User: The target is 7,8-dihydroneopterin aldolase from a Gammaproteobacteria bacterium.

Target sequence: MRIEIERLRVDATIGAYAEERLIEQTLWLDITLDYEAELATATDTFEHAVDYDALTRRLSAYVKESKFVLIETAAKRCCDFLFESFPVRSVTVVVSKPSALERAETVRAIAQKPDQ

Starting minibinder: SLGYLLDFLARNGARLKKLLEKDGKNKEKVERHFELFKKQVELFNKKEEVEAKIKSGEDVEKNKKEKAKLLKQMAITFMEMFSLIQEVKASS

The predicted pose of the binder on its target:
Amino acid sequence: MRIEIERLRVDATIGAYAEERLIEQTLWLDITLDYEAELATATDTFEHAVDYDALTRRLSAYVKESKFVLIETAAKRCCDFLFESFPVRSVTVVVSKPSALERAETVRAIAQKPDQ
Amino acid sequence: SLGYLLDFLARNGARLKKLLEKDGKNKEKVERHFELFKKQVELFNKKEEVEAKIKSGEDVEKNKKEKAKLLKQMAITFMEMFSLIQEVKASS
Repeated sequence: MRIEIERLRVDATIGAYAEERLIEQTLWLDITLDYEAELATATDTFEHAVDYDALTRRLSAYVKESKFVLIETAAKRCCDFLFESFPVRSVTVVVSKPSALERAETVRAIAQKPDQ
Repeated sequence: SLGYLLDFLARNGARLKKLLEKDGKNKEKVERHFELFKKQVELFNKKEEVEAKIKSGEDVEKNKKEKAKLLKQMAITFMEMFSLIQEVKASS
């Protein structure tokens, strides 16, 4: 089973500049999960082990509380958080910071757990 | 293919033991989680044996029924363990 959560909006402190440490900026998260559906078909209750509403709320809170400096760190830590918290075979997190560069639409950091 | 679920439960079990060392209020829940982990490993191993028999053509219909029973037991056990993990983390 593969589940994709596209463009999860998280307003959080991100960046190294002194001005950035004082404000929230919009980050876009794309999340891919892989897990086996075999146990879910055995009972109705296993479906709630990967509760997407809980996942997105907890991840958003984690990012807001963490006040990451680098989007690379954010992506890696979000992967670790999800992989530890939910019963998934693998997780990929893409963190996009659209205001990061004057001449680019966005900058993305991509992390996966387990590591390649 | 379900081995990653045992890995998940083992990692979280180790974390629960660390939380218990810092704050002893969840002792019964952490002990229950470990008891259920031993049961889940046993169920997983039985399921692997049954799958091997199905793949080899040994008593296929009988072993498919046994696999379905084991999967149901594994799912029930997993959900109790997952609930215990959430309860301990929430109270720590």

All structures and binding outcomes here are predictions from modeled complexes, not measurements.

What does Y4F/L71V/A75V do to the binder?

Model: It ranks about the same, so the start remains the incumbent. In helix 1, F4 loses tyrosine's hydrogen bond to the target's E36 backbone but adds contacts with L39 and P87. In helix 3, the shorter V71 loses target L39, while V75 keeps alanine's partners. Gains and losses may cancel.

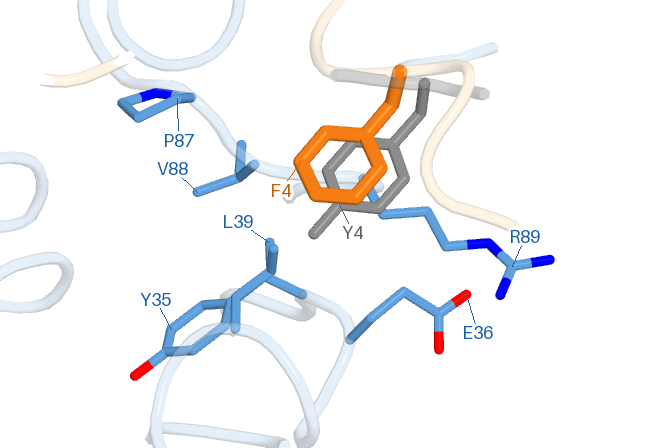
Binder Y4F beside target Y35, E36, L39 and P87, with the old side chain gray, the new one orange and target residues blue. Each close-up shows one of several predicted models, with close polar atoms joined by dashes; the discussion ignores those that don't recur across predictions.

User: And Y4M/F8Y/K67N?

Model: This ranks far worse, with no reliable placement on the target. The mutations remove Y4's ring, add a hydroxyl where F8 meets target S85, F86 and P87, and give up K67's salt bridge to target E38. Any could be responsible.

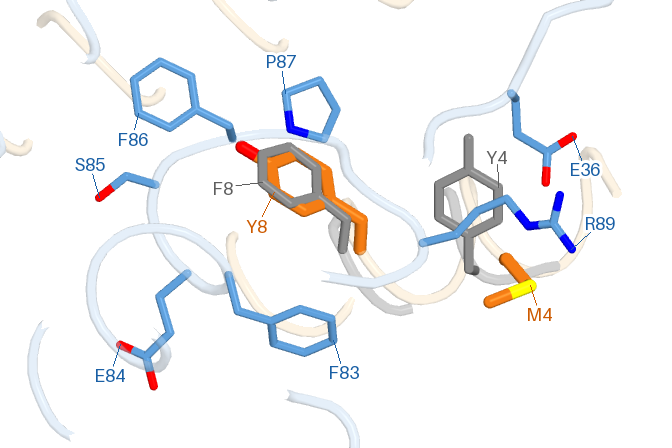
Binder F8Y and Y4M near target E36, S85, F86 and P87.

User: What about Y4V/I76E/F78N?

Model: Predicted binding is far weaker, and the docking is uncertain. Valine is much smaller than Y4, and polar asparagine seems a poor substitute for F78 against the target's hydrophobic F46 and P87. The original I76 only grazes target T43.

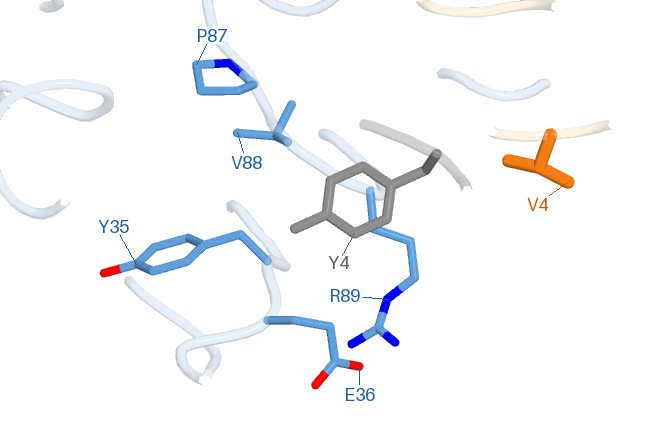
Binder Y4V, laid onto the earlier design's pose, near target Y35, E36 and V88.

User: How does E51K/F82W fare?

Model: It ranks better and becomes the incumbent. In helix 2, replacing E51 removes a negative charge near target E38, though K51 finds no lasting partner. In helix 3, W82 keeps phenylalanine's contacts with target A49 and P87. Less repulsion, a broader ring or both could explain the gain.

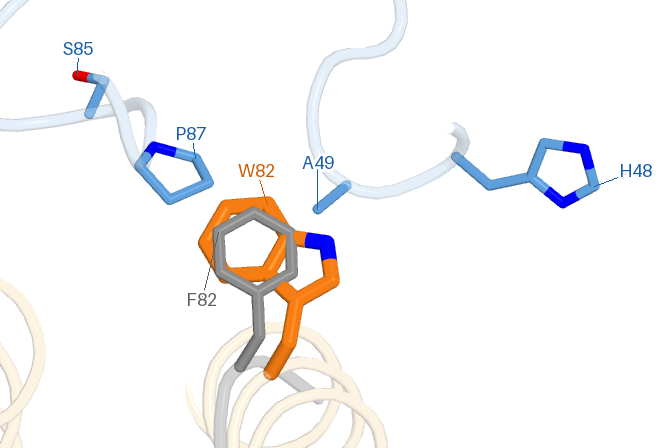
Binder F82W near target H48, A49 and P87.

User: Next is L2I/Y4M/R11N.

Model: That is predicted to bind far worse, without a dependable pose. It alters L2, which lies against target E36 and L39, removes Y4's ring, and shortens R11, which reaches target F83. The effects cannot be separated.

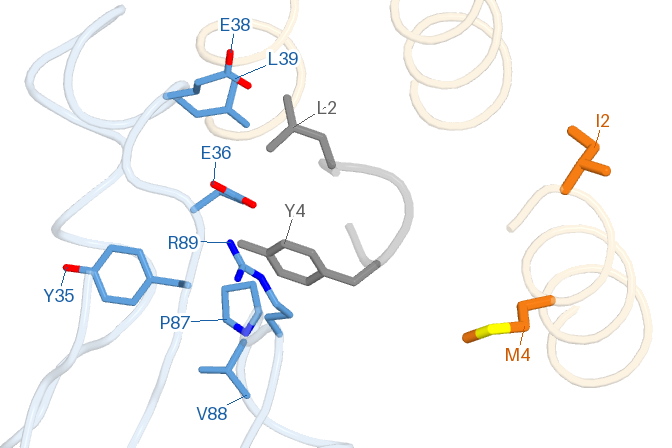
Binder Y4M and L2I, laid onto the earlier design's pose, near target Y35, E36 and L39.

User: What happens with F8L/I76M?

Model: It ranks far worse, and the model cannot settle on a complex. Since I76 has no consistent target contact, the likelier cause is losing F8's flat ring against target S85 through P87.

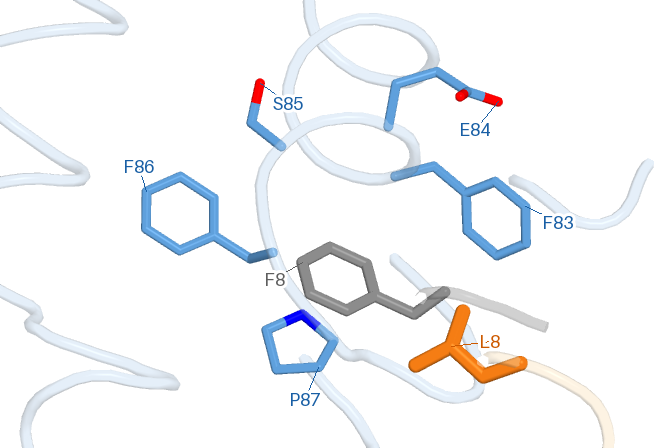
Binder F8L beside target S85, F86 and P87.

User: And L5I/A75Q/I76W?

Model: These mutations are predicted to weaken binding. Q75 adds hydrogen bonds to target T43 and T45, and W76 finds no partner. But L5 rests against target L39, F46 and P87, whereas I5 only brushes P87, and binder M79 and W82 also lose contacts. The lost packing may outweigh the new bonds.

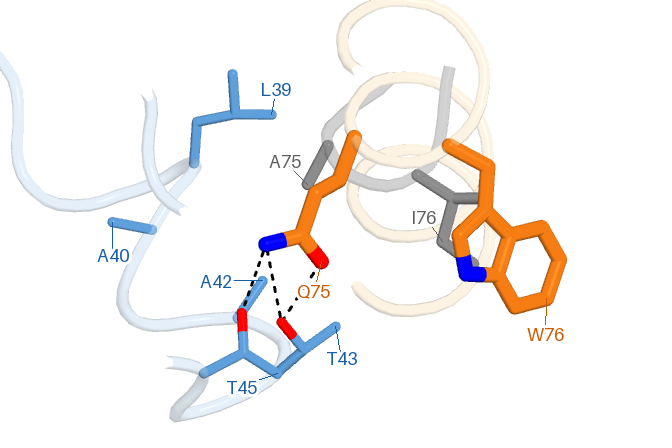
Binder A75Q and I76W near target L39, T43 and T45.

User: What does F8W/A75G do?

Model: Binding is predicted to strengthen, making this the incumbent. W8 keeps phenylalanine's packing and adds hydrogen bonds to the target backbone at E84 and F86. Tryptophan's ring NH is a donor that phenylalanine lacks, a plausible advantage here. G75 only skims alanine's partners, target L39 and T43, and its contribution is unclear.

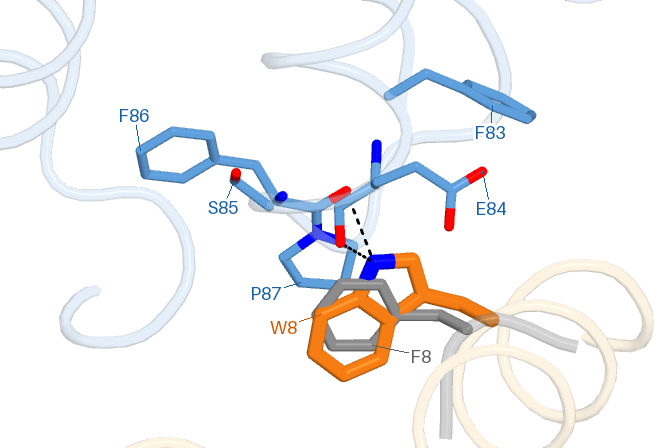
Binder F8W beside target E84, S85, F86 and P87.

User: How about R11E/W82A?

Model: The pair ranks far worse and yields no trustworthy pose. In the incumbent, R11 forms a salt bridge with target E84, which glutamate would be expected to repel. Alanine also removes the ring covering target H48 and A49.

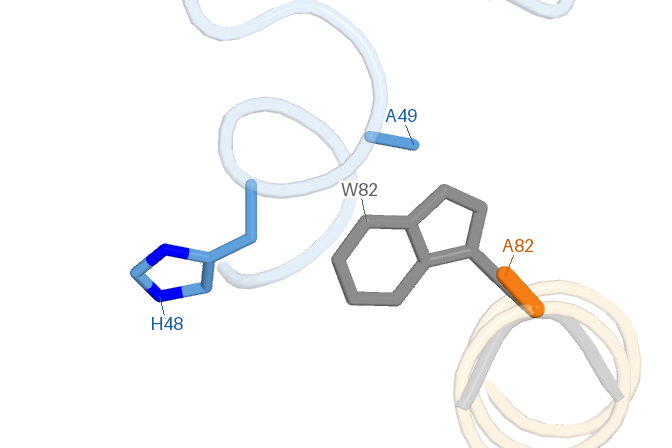
Binder W82A, laid onto the earlier design's pose, near target H48 and A49.

User: And S1D/K72E?

Model: Predicted binding is essentially unchanged, and the incumbent stays. At the binder's tip, D1 trades a backbone hydrogen bond with target E36 for packing, and brings negative charge near E36 and E38. Position 72 grazes target A42 either way. These peripheral sites seem tolerant.

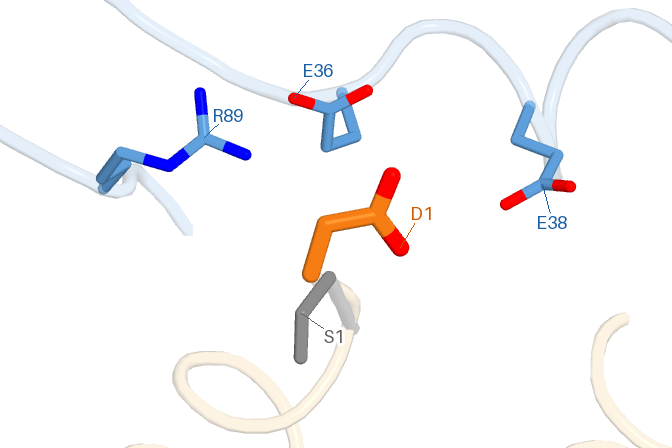
Binder S1D near target E36, E38 and R89.

User: What comes of S1G/Y4W/L71I?

Model: It ranks worse. G1 and I71 keep their predecessors' contacts. W4 adds target P87 but loses the hydrogen bond to E36, while binder L5 loses P87 and K67 loses its salt bridge. Despite new contacts elsewhere, the larger ring may disturb the fit.

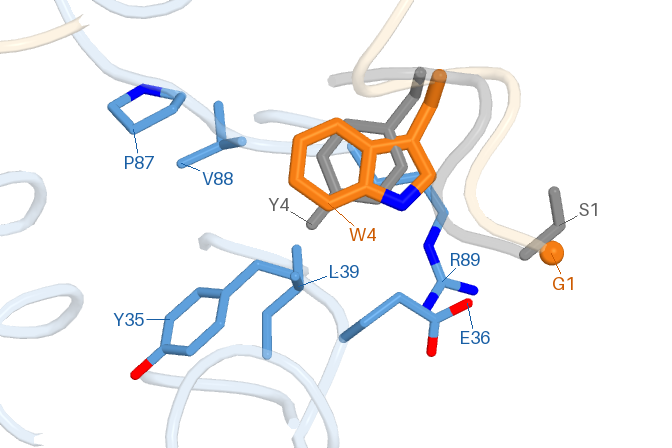
Binder Y4W and S1G near target Y35, E36, P87 and R89.

User: What about L2F/F78L?

Model: It is predicted to bind far worse, with no credible docking. F2 puts more bulk against target E36 and L39, while L78 removes the ring against F46 and P87. Hydrophobicity alone seems insufficient at one or both sites.

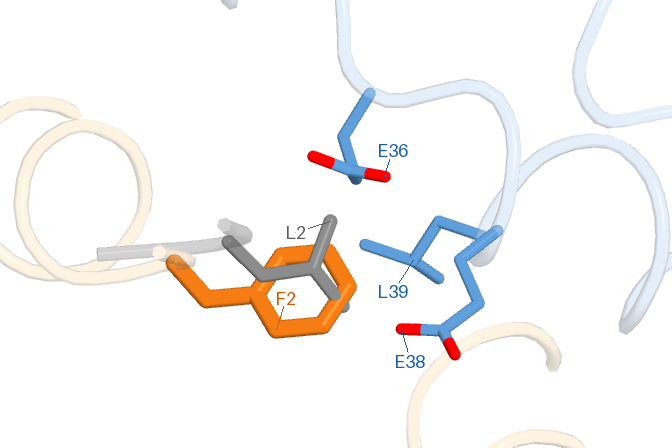
Binder L2F near target E36, E38 and L39.

User: And V50T/K51A?

Model: The ranking hardly moves, so neither is kept. Both helix 2 positions lack stable target contact before and after. This suggests that lysine's positive charge is not what helps in the earlier E51K/F82W step.

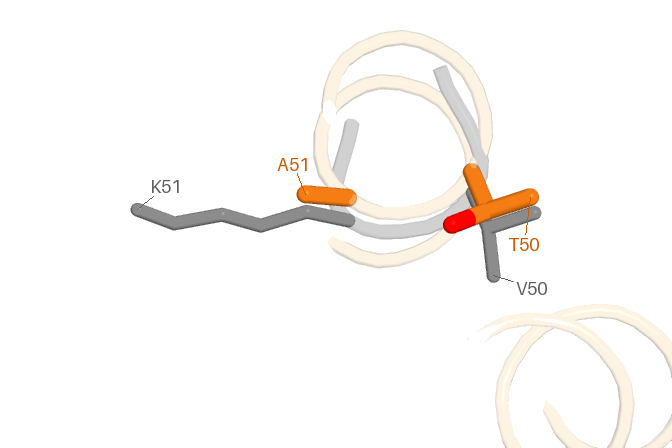
Binder V50T and K51A, with no target residue close enough to draw.

User: How does N12Q/K38A/V50I do?

Model: It ranks better and takes over as incumbent. Q12 keeps asparagine's hydrogen bond to the target's E84 backbone and adds one to its side chain, plausibly through longer reach. Binder W8 gains a bond to the target's F83 backbone, and F78 reaches A49. Binder positions 38 and 50 stay off the interface, though indirect effects are possible.

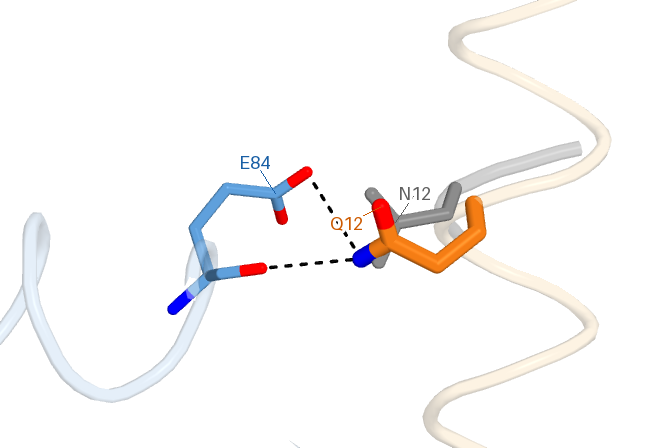
Binder N12Q beside target E84.

User: What does Y4F/L71Y give?

Model: A far worse ranking. F4 again loses the bond to target E36, while Y71 touches target E38 as leucine does. Binder L5 loses P87, and W8 loses its bond to F83. Y4F is tolerated in the first step, so the bulky Y71 or the changed background may matter, but the contacts do not explain so large a drop.

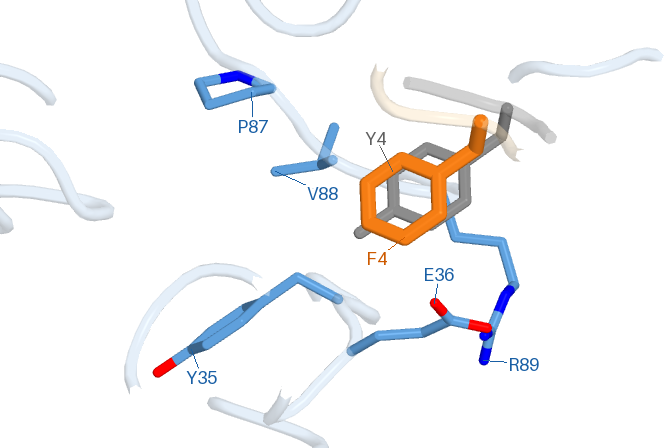
Binder Y4F near target Y35, E36, P87 and R89.

User: And G75R/F78V?

Model: This is predicted to weaken binding greatly. R75, like glycine, only skims target L39 and T43. V78 gives up phenylalanine's packing against target F46, A49 and P87, merely brushing L39 and H48. Binder M79 and W82 lose contacts too, suggesting a looser helix 3.

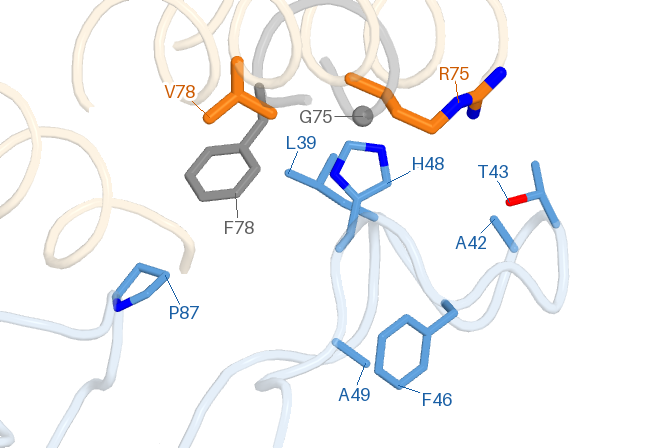
Binder G75R and F78V near target L39, T43, F46, A49 and P87.

User: Which design is best overall?

Model: The incumbent carrying F8W/N12Q/K38A/V50I/E51K/A75G/F82W, which ranks far better than the start and has a confidently predicted interface.

Final sequence: SLGYLLDWLARQGARLKKLLEKDGKNKEKVERHFELFAKQVELFNKKEEIKAKIKSGEDVEKNKKEKAKLLKQMGITFMEMWSLIQEVKASS

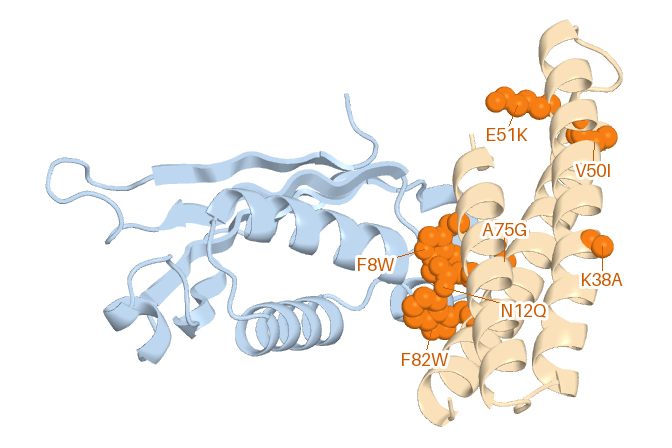
The final complex, with the target pale blue, the binder pale orange and side chains that differ from the start as orange spheres.

User: What does this target want from a binder?

Model: The predictions favor aromatic packing with well-placed hydrogen bonds, although every step combines mutations, so individual preferences are inferred.

On binder helix 1, they favor Y4 against target Y35, E36, V88 and R89, with L2 and L5 covering L39. W8 suits the target's F83 to P87 stretch by both packing and bonding to its backbone. Nearby, R11 lies against target F83 and Q12 bonds to E84.

On helix 3, they favor large hydrophobic side chains, F78, M79 and W82, over the patch formed by target F46, A49 and P87. Leucine suits binder position 71, and a small residue suits 75.

The predictions argue against losing the rings at binder positions 4, 8, 78 and 82, or adding bulk at 2 and 71. Acidic residues look best avoided at 11, near target E84, and perhaps at 51, near target E38, though the binder's tip tolerates one. Extra hydrogen bonds appear worthwhile only when the hydrophobic packing survives.